# Designing a nanobody against a 4-fold beta flower domain-containing protein

Target: MVEYIFKTNGIYFGFIHDNSLFSRDGIYLGWIETRFVWDSNGHFRGEIKEFGGYKFILRNMFLFPPLPKIPSVRPPSPPIPPPVSNIPPIIIPVGFKDAFNGN

Starting nanobody (both chains numbered sequentially): QVQLQESGGGLVQAGGSLRLSCAASGRTSGIEAMAWFRQTPGKEREFVAAIEWIGGRTLYADSVKGRLTISRGNAKNTVSLQMNVLKPDDTAVYYCAANVDEGDRYFFYWGQGTQVTVSS

A model of the two together, with the target as the first chain:
């Protein structure tokens, strides 16, 4: 139901609820179609990657982004899940970076 | 907007060397990666090499590993492609590309291309 998302520096970033992405404080950030993440304005941000049992949203800097989409209907605000501990930083795969800058 | 200008293309004999350069201008502060692609007539553009703007990690197509080297140039906002042991199959138009974070979305820009021809 809830999937926790981390930044590559190991900091807990936010969560996915019903294919919608939220900040750790419950601010709507966008939605997921399969593994691809689109922001609330319909612009492509990146894809969900899993390393060591943890999930990240990363952008491939060596590929051109998919075209913008019409934004999804904004979901109702979900209950804020319990916070989770930060993890150790990961080694970022070549060509990838965090898709969200921390806002 | 980011503009890309390639240079250094030309005619070279098989086994020879060439150095391509690409200069980025305009709103360059958001550049996150630069790359080289190439295209022969009737085919789609093919990835050649890319470099991360921060940290300088590189990726190469298998067909060019060990012969071509992408690097940051000495001049501001430039990349180079050192091309060694050139083969006739390397004949193509070489395009510079840049991936740019412009805040609200990401853009991928192309240069005009520079012809590389490898003869006999």
């Amino acid at each position: 139901m809830v999937e926790y998302i981390f930044k590559t520096n190991g900091i807990y970033f936010g969560f996915i609820h019903d294919n919608s992405l939220f900040s750790r404080d419950g601010i709507y950030l966008g939605w997921i179609e399969t593994r691809f993440v689109w922001d609330s304005n319909g612009h492509f941000r990146g894809e969900i990657k899993e390393f060591g049992g943890y999930k990240f949203i990363l952008r491939n800097m060596f590929l051109f982004p998919p075209l913008p989409k019409i934004p999804s209907v904004r979901p109702p605000s979900p209950p804020i899940p319990p916070p989770v501990s930060n993890i150790p930083p990961i080694i970022i795969p070549v060509g990838f970076k965090d898709a969200f800058n921390g806002n | 907007q980011v503009q890309l200008q390639e240079s250094g293309g030309g005619l070279v004999q098989a086994g020879g060397s060439l150095r391509l350069s690409c200069a980025a201008s305009g709103r360059t502060s958001g550049i996150e990666a630069m790359a080289w692609f190439r295209q022969t007539p009737g085919k789609e553009r093919e990835f050649v090499a890319a470099i991360e703007w921060i940290g300088g990690r590189t990726l190469y197509a298998d067909s060019v590993k060990g012969r071509l080297t992408i690097s940051r140039g000495n001049a501001k906002n430039t990349v180079s492609l050192q091309m060694n042991v050139l083969k006739p199959d390397d004949t193509a138009v070489y395009y510079c590309a840049a991936n740019v974070d412009e805040g609200d979305r990401y853009f991928f820009y192309w240069g005009q291309g520079t012809q590389v021809t490898v003869s006999s």

All structures and binding effects described here come from computation, not measurement.

## Variant 1: p.Glu52Trp, p.Arg57Leu, p.Asp101Gln

Problem: What happens when the nanobody gives up charged residues in CDR2 and CDR3?

Solution: It becomes a far poorer predicted binder, with no reliable placement on the target. Its Glu52 hydrogen-bonded to the backbone of target Gly95, and its Arg57 to that of target Ile92 and Pro93, while Asp101 was peripheral. Losing those polar anchors may explain the drop. The start remains the running best.

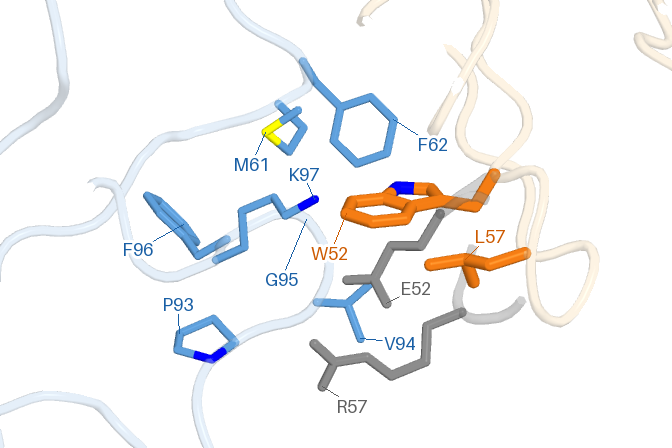
The mutations p.Glu52Trp and p.Arg57Leu near target Met61, Phe62 and Pro93 to Lys97, with old side chains gray, new ones orange and target residues blue. These views use one predicted model apiece and draw its polar contacts as dashes; the discussion ignores those that don't recur across predictions.

## Variant 2: p.Glu32Tyr, p.Gly103Ala

Problem: How does the start respond to tyrosine in CDR1 and alanine in CDR3?

Solution: Predicted binding is far poorer, and the arrangement is uncertain. Glu32 formed salt bridges with target Arg59 and Lys97, which neutral tyrosine cannot replace. That seems a likelier cause than changing Gly103, which only grazed target Arg45.

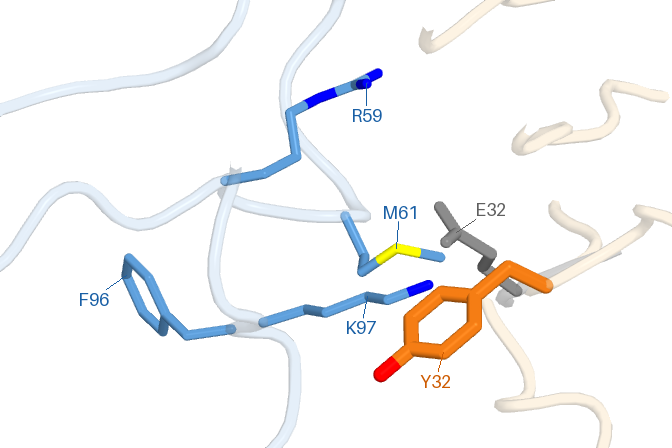
p.Glu32Tyr beside target Arg59, Met61 and Lys97.

## Variant 3: p.Thr58Val, p.Leu59Arg, p.Phe108Leu

Problem: How do these CDR2 and CDR3 mutations compare with the start?

Solution: They give a poorer predicted binder that sits differently. The nanobody's new Arg59 leaves target Phe62 for Pro93 and Val94, and Leu108 gains target Phe62 but loses Pro65. Val58 stays marginal. Glu32 and Glu52 slip off target Met61, so the new contacts may not repay the disruption.

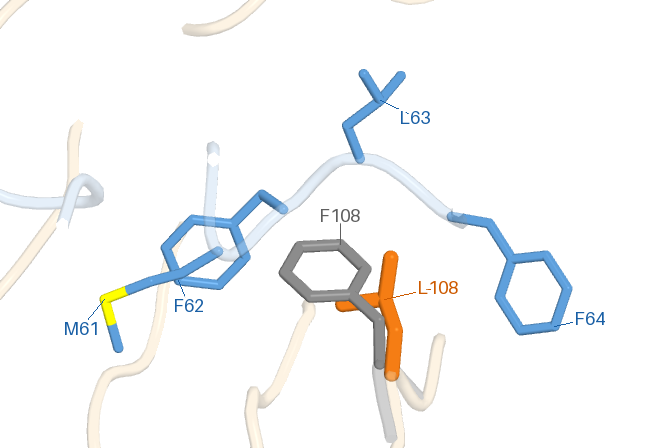
p.Phe108Leu near target Met61 to Phe64, with the old binder laid onto the new pose.

## Variant 4: p.Ala50Asp, p.Gly103Met, p.Phe108Tyr

Problem: What do larger side chains in CDR2 and CDR3 do here?

Solution: A far poorer predicted binder results, without a dependable docking position. Ala50 lay against target Phe62, where aspartate could bury an unpaired charge. The changes at Gly103 and at Phe108, which met target Leu63 to Pro65, may also contribute.

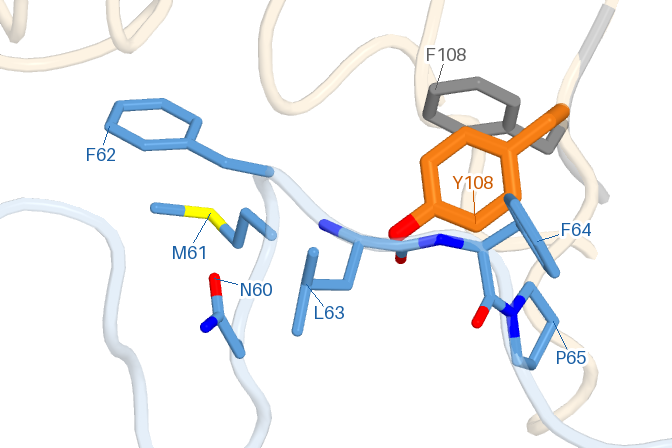
p.Phe108Tyr near target Asn60 to Pro65, with the variant laid onto the earlier design's pose.

## Variant 5: p.Asp101Glu, p.Tyr106Gln

Problem: What follows from a longer acid and an amide in CDR3?

Solution: This is a better predicted binder and becomes the running best, carrying both mutations forward. Asp101 only brushed target Lys97 and Asn101, whereas Glu101, one methylene longer, forms salt bridges with target Arg59 and Lys97.

Tyr106 rested against target Arg45 and Arg59 and bonded to the target's Ala99 backbone. Gln106 instead hydrogen-bonds to target Arg59 and the Phe44 backbone, and touches Pro65. These gains plausibly outweigh the hydrogen bonds that nanobody Asn99 and Asp104 lose, though neither mutation is tested alone.

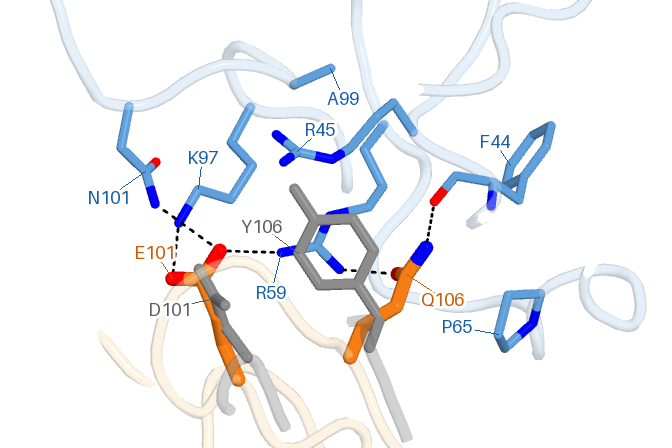
p.Tyr106Gln and p.Asp101Glu among target Phe44, Arg45, Arg59, Pro65 and Lys97.

## Variant 6: p.Glu32Ile, p.Glu101Ile, p.Phe108Tyr

Problem: How does the running best fare with isoleucines for glutamates and a CDR3 tyrosine?

Solution: It turns into a far poorer predicted binder that cannot be placed reliably. Both glutamates paired with target Arg59 and Lys97, and isoleucine offers these basic strand residues no countercharge. Any effect of Tyr108 is obscured.

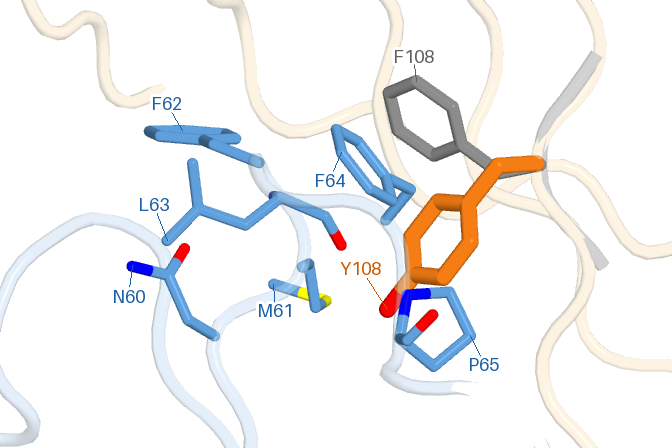
p.Phe108Tyr near target Asn60 to Pro65, with the variant laid onto the earlier design's pose.

## Variant 7: p.Ala33Val, p.Glu101Trp

Problem: What does hydrophobic bulk in CDR1 and CDR3 bring?

Solution: The variant is a much poorer predicted binder, and its position is unresolved. Tryptophan removes the salt bridges from Glu101 to target Arg59 and Lys97. Branched valine may also crowd target Met61 and Phe62, which Ala33 already touched.

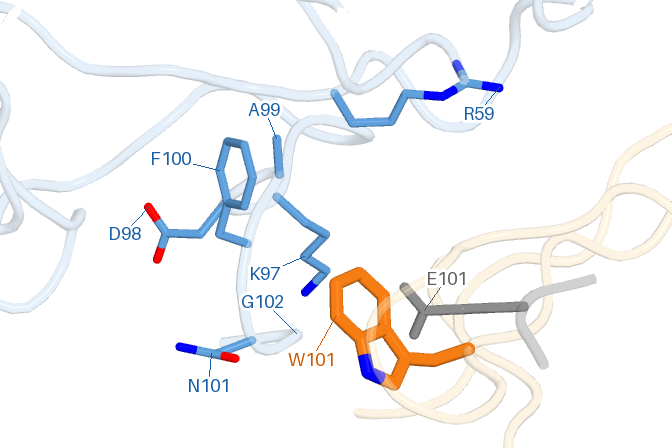
p.Glu101Trp near target Arg59 and Lys97 to Gly102.

## Variant 8: p.Thr58Ile, p.Phe108Ile

Problem: How does isoleucine serve in both CDR2 and CDR3?

Solution: The pair makes a poorer predicted binder. Position 58 still only skims target Val94. Ile108 keeps target Phe64 but trades Leu63 for Pro65, while Gln106 loses target Phe44 and Pro65. An aliphatic side chain may cover this hydrophobic loop less well than a ring.

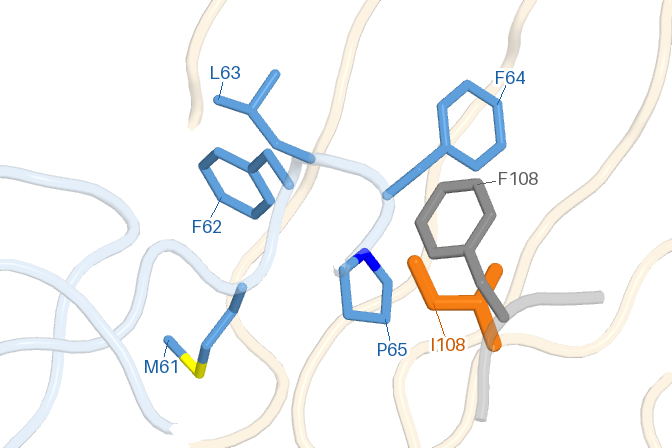
p.Phe108Ile beside target Met61 to Pro65.

## Variant 9: p.Asn99Thr, p.Asp104Glu, p.Phe108Trp

Problem: What comes of these chemically conservative CDR3 mutations?

Solution: Together they yield a poorer predicted binder. Trp108 adds contact with target Phe62, and Glu104 keeps the salt bridge that Asp104 made with target Arg45. However, Thr99 loses the hydrogen bond from Asn99 to the target's Met61 backbone, and Glu52 loses its packing with target Phe62 and Gly95. Those losses may dominate.

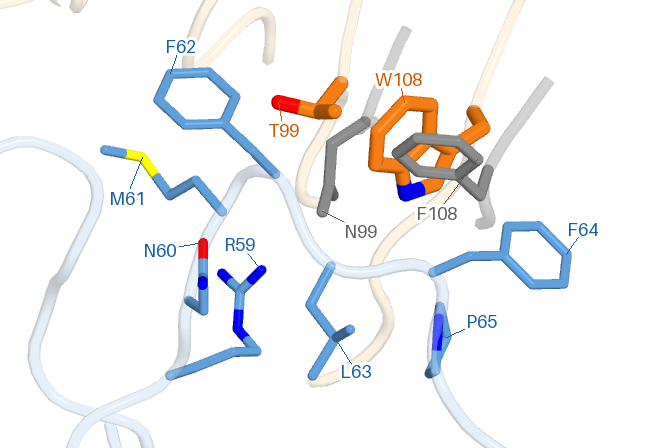
p.Phe108Trp and p.Asn99Thr along target Arg59 to Pro65.

## Variant 10: p.Glu32Gln, p.Arg105Leu, p.Phe108Trp

Problem: How does tryptophan fare alongside neutral replacements in CDR1 and CDR3?

Solution: Predicted binding is far poorer, with no trustworthy arrangement. Glutamine resembles Glu32 in shape but lacks the charge that paired with target Arg59 and Lys97. Arg105, which leaned on target His43, goes too, so the cause cannot be isolated.

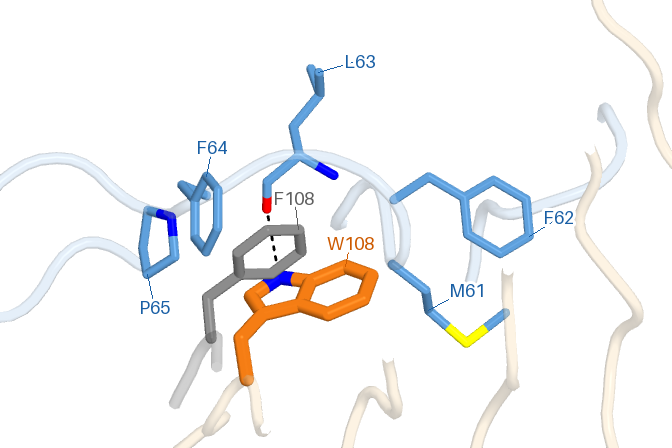
p.Phe108Trp near target Met61 to Pro65.

## Variant 11: p.Leu59Phe, p.Arg105Lys

Problem: What if CDR2 keeps its hydrophobicity and CDR3 its charge, using different side chains?

Solution: The result is a far poorer predicted binder whose placement is doubtful. Leu59 touched target Phe62, and Arg105 touched target His43. A rigid ring might fit badly, or lysine might stack less well, but the contacts do not explain so large a drop.

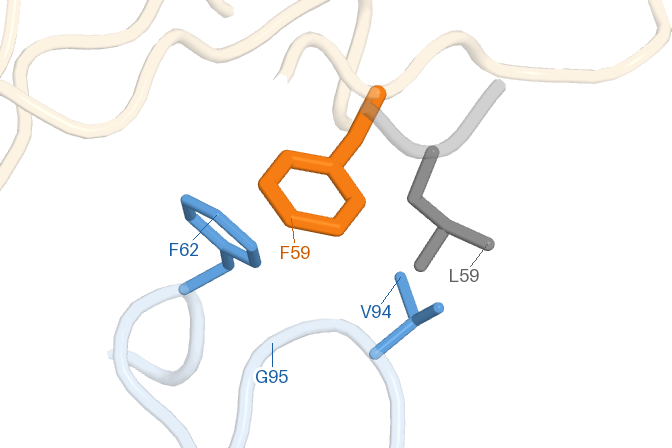
p.Leu59Phe near target Phe62, Val94 and Gly95.

## Variant 12: p.Arg57Lys, p.Leu59Ala, p.Phe108Met

Problem: What do smaller CDR2 residues and a CDR3 methionine do?

Solution: They produce a much poorer predicted binder with no settled position. Lysine may not reproduce the hydrogen bonds from Arg57 to the target's Ile92 and Pro93 backbone. Alanine offers target Phe62 less surface, and methionine removes the ring against target Leu63 and Phe64.

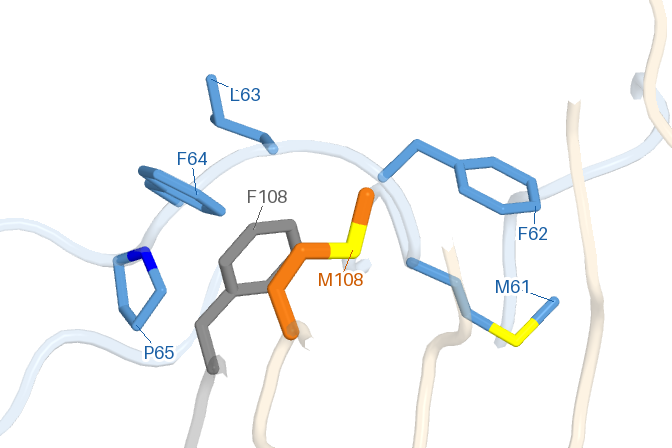
p.Phe108Met near target Met61 to Pro65.

## Variant 13: p.Glu52Leu, p.Leu59Ala, p.Asp104Val

Problem: How do aliphatic replacements across CDR2 and CDR3 compare with the running best?

Solution: This variant is a far poorer predicted binder, lacking a credible docking position. Leucine cannot make the hydrogen bond from Glu52 to target Gly95, nor valine the salt bridge from Asp104 to target Arg45. Shortening Leu59 may further expose target Phe62.

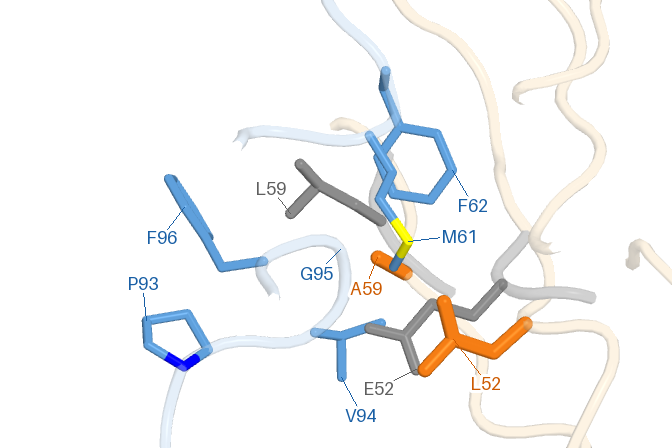
p.Glu52Leu and p.Leu59Ala near target Met61, Phe62 and Pro93 to Phe96.

## Variant 14: p.Ala33Arg, p.Arg105Ser, p.Phe108Ile

Problem: What happens when CDR1 gains an arginine and CDR3 gets smaller side chains?

Solution: A far poorer predicted binder emerges, its orientation unclear. Arginine puts bulk and charge where Ala33 met hydrophobic target Met61 and Phe62. Serine probably cannot reach target His43 as Arg105 did. Variant 8 still docked with Ile108, which casts suspicion on these other mutations.

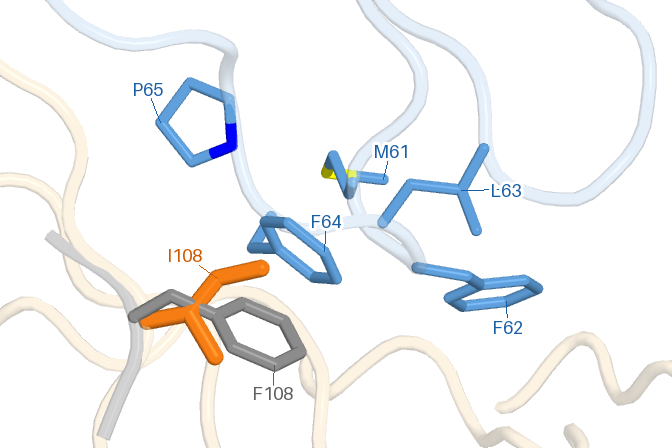
p.Phe108Ile near target Met61 to Pro65, with the variant laid onto the earlier design's pose.

## Variant 15: p.Ala33His, p.Arg105Val, p.Gln106Ile

Problem: What is the effect of histidine in CDR1 with branched residues in CDR3?

Solution: Predicted binding is much poorer, and the complex is ill defined. Isoleucine cannot supply the hydrogen bonds from Gln106 to target Phe44 and Arg59. Histidine may crowd target Met61 and Phe62, while valine offers target His43 less reach than arginine.

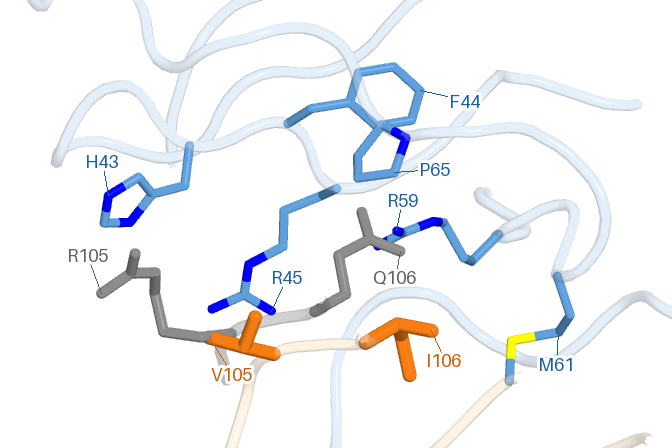
p.Gln106Ile and p.Arg105Val near target His43, Phe44, Arg59 and Pro65.

## Variant 16: p.Thr58Ser, p.Leu59Ile, p.Phe108Tyr

Problem: How do close chemical relatives perform in CDR2 and CDR3?

Solution: They make a poorer predicted binder. Ser58 stays at the fringe of target Val94, Ile59 still meets target Phe62, and Tyr108 keeps target Leu63 and Phe64 while adding Pro65. These similar contacts leave the decline unexplained.

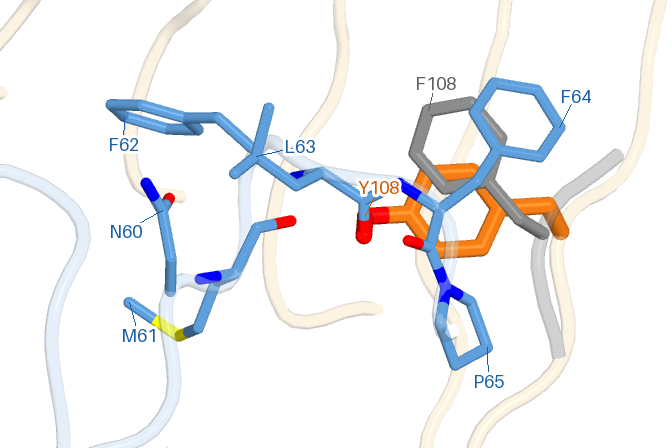
p.Phe108Tyr beside target Asn60 to Pro65.

## Variant 17: p.Glu32Gly, p.Ile51Asn, p.Phe108Tyr

Problem: What if that tyrosine comes with glycine in CDR1 and asparagine in CDR2?

Solution: The nanobody is a far poorer predicted binder, without a convincing placement. Glycine removes the salt bridges from Glu32 to target Arg59 and Lys97. Ile51 hardly reached target Phe62, but a polar replacement might unsettle CDR2. Tyr108 did not prevent docking in variant 16.

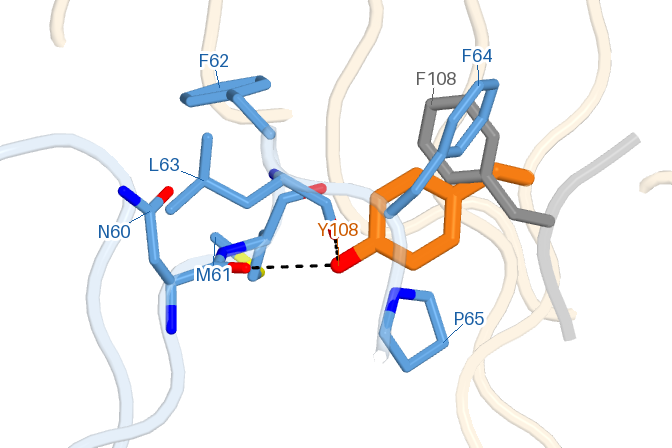
p.Phe108Tyr near target Asn60 to Pro65.

## Variant 18: p.Thr58Ala, p.Asn99Ser, p.Phe108Trp

Problem: How do smaller residues in CDR2 and CDR3 combine with tryptophan?

Solution: The combination is a better predicted binder and becomes the running best, with all its mutations retained. Trp108 keeps target Leu63 and Phe64, adds Phe62 and hydrogen-bonds to the Leu63 backbone, as indole can and a phenyl ring cannot. Ser99 gives up packing against target Met61 but preserves the backbone hydrogen bond. Gln106 switches its backbone partner from target Phe44 to Leu63, and Ala58 remains marginal.

Trp108 also appeared in variants 9 and 10, so its value seems to depend on its company. Small, unbranched Ser99 may accommodate it better than Thr99 did.

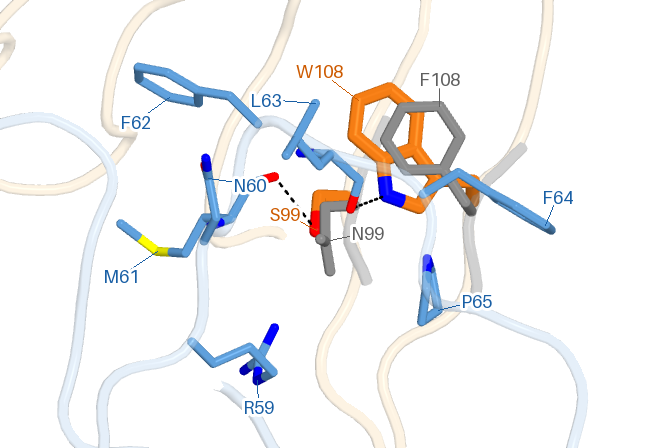
p.Phe108Trp and p.Asn99Ser along target Arg59 to Pro65.

## Variant 19: p.Arg57Lys, p.Leu59Tyr

Problem: How does the running best respond to lysine and tyrosine in CDR2?

Solution: It becomes a far poorer predicted binder that cannot be positioned with confidence. Lysine lacks the guanidinium group with which Arg57 presumably bridged the target's Ile92 and Pro93 backbone. Tyrosine may also fit against target Phe62 less well than leucine. Neither mutation is kept.

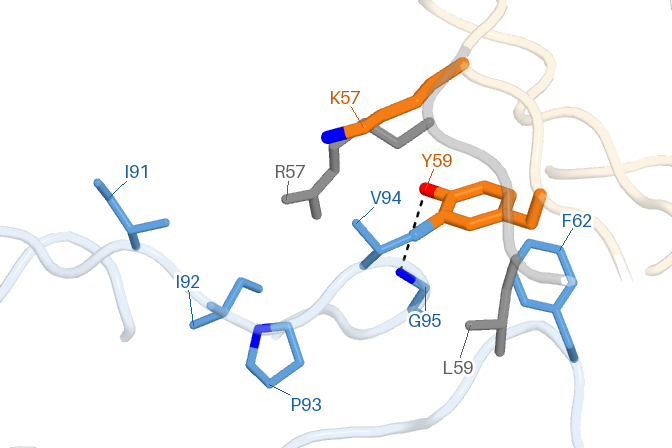
p.Arg57Lys and p.Leu59Tyr near target Phe62 and Ile91 to Gly95.

## What this target wants from a binder

Variant 18 is the best overall, combining p.Thr58Ala, p.Asn99Ser, p.Asp101Glu, p.Tyr106Gln and p.Phe108Trp. It is a far better predicted binder than the start, although its modelled interface is only moderately certain.

Final nanobody: QVQLQESGGGLVQAGGSLRLSCAASGRTSGIEAMAWFRQTPGKEREFVAAIEWIGGRALYADSVKGRLTISRGNAKNTVSLQMNVLKPDDTAVYYCAASVEEGDRQFWYWGQGTQVTVSS

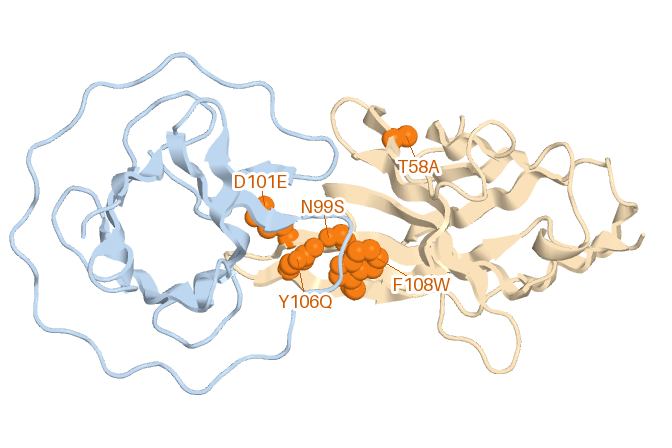
The whole final complex, with the target pale blue, the binder pale orange and side chains that differ from the start as orange spheres.

The predictions favor acids facing the target's basic strand residues: nanobody Glu32 and Glu101 for target Arg59 and Lys97, and Asp104 for target Arg45. Around target Phe62, they favor small Ala33 and Ala50 with aliphatic Leu59. Along the same target loop, they favor Trp108 accompanied by Ser99 and Gln106, combining hydrophobic cover with backbone hydrogen bonds. Nanobody Glu52 and Arg57 hold the backbone of the target's Ile92 to Gly95 loop, and Arg105 rests against target His43.

The predictions argue against neutralizing those acids, enlarging nanobody positions 33 and 50, removing the ring at 108, or assuming that lysine can replace arginine. Because every variant combines mutations, these preferences for individual positions remain inferences.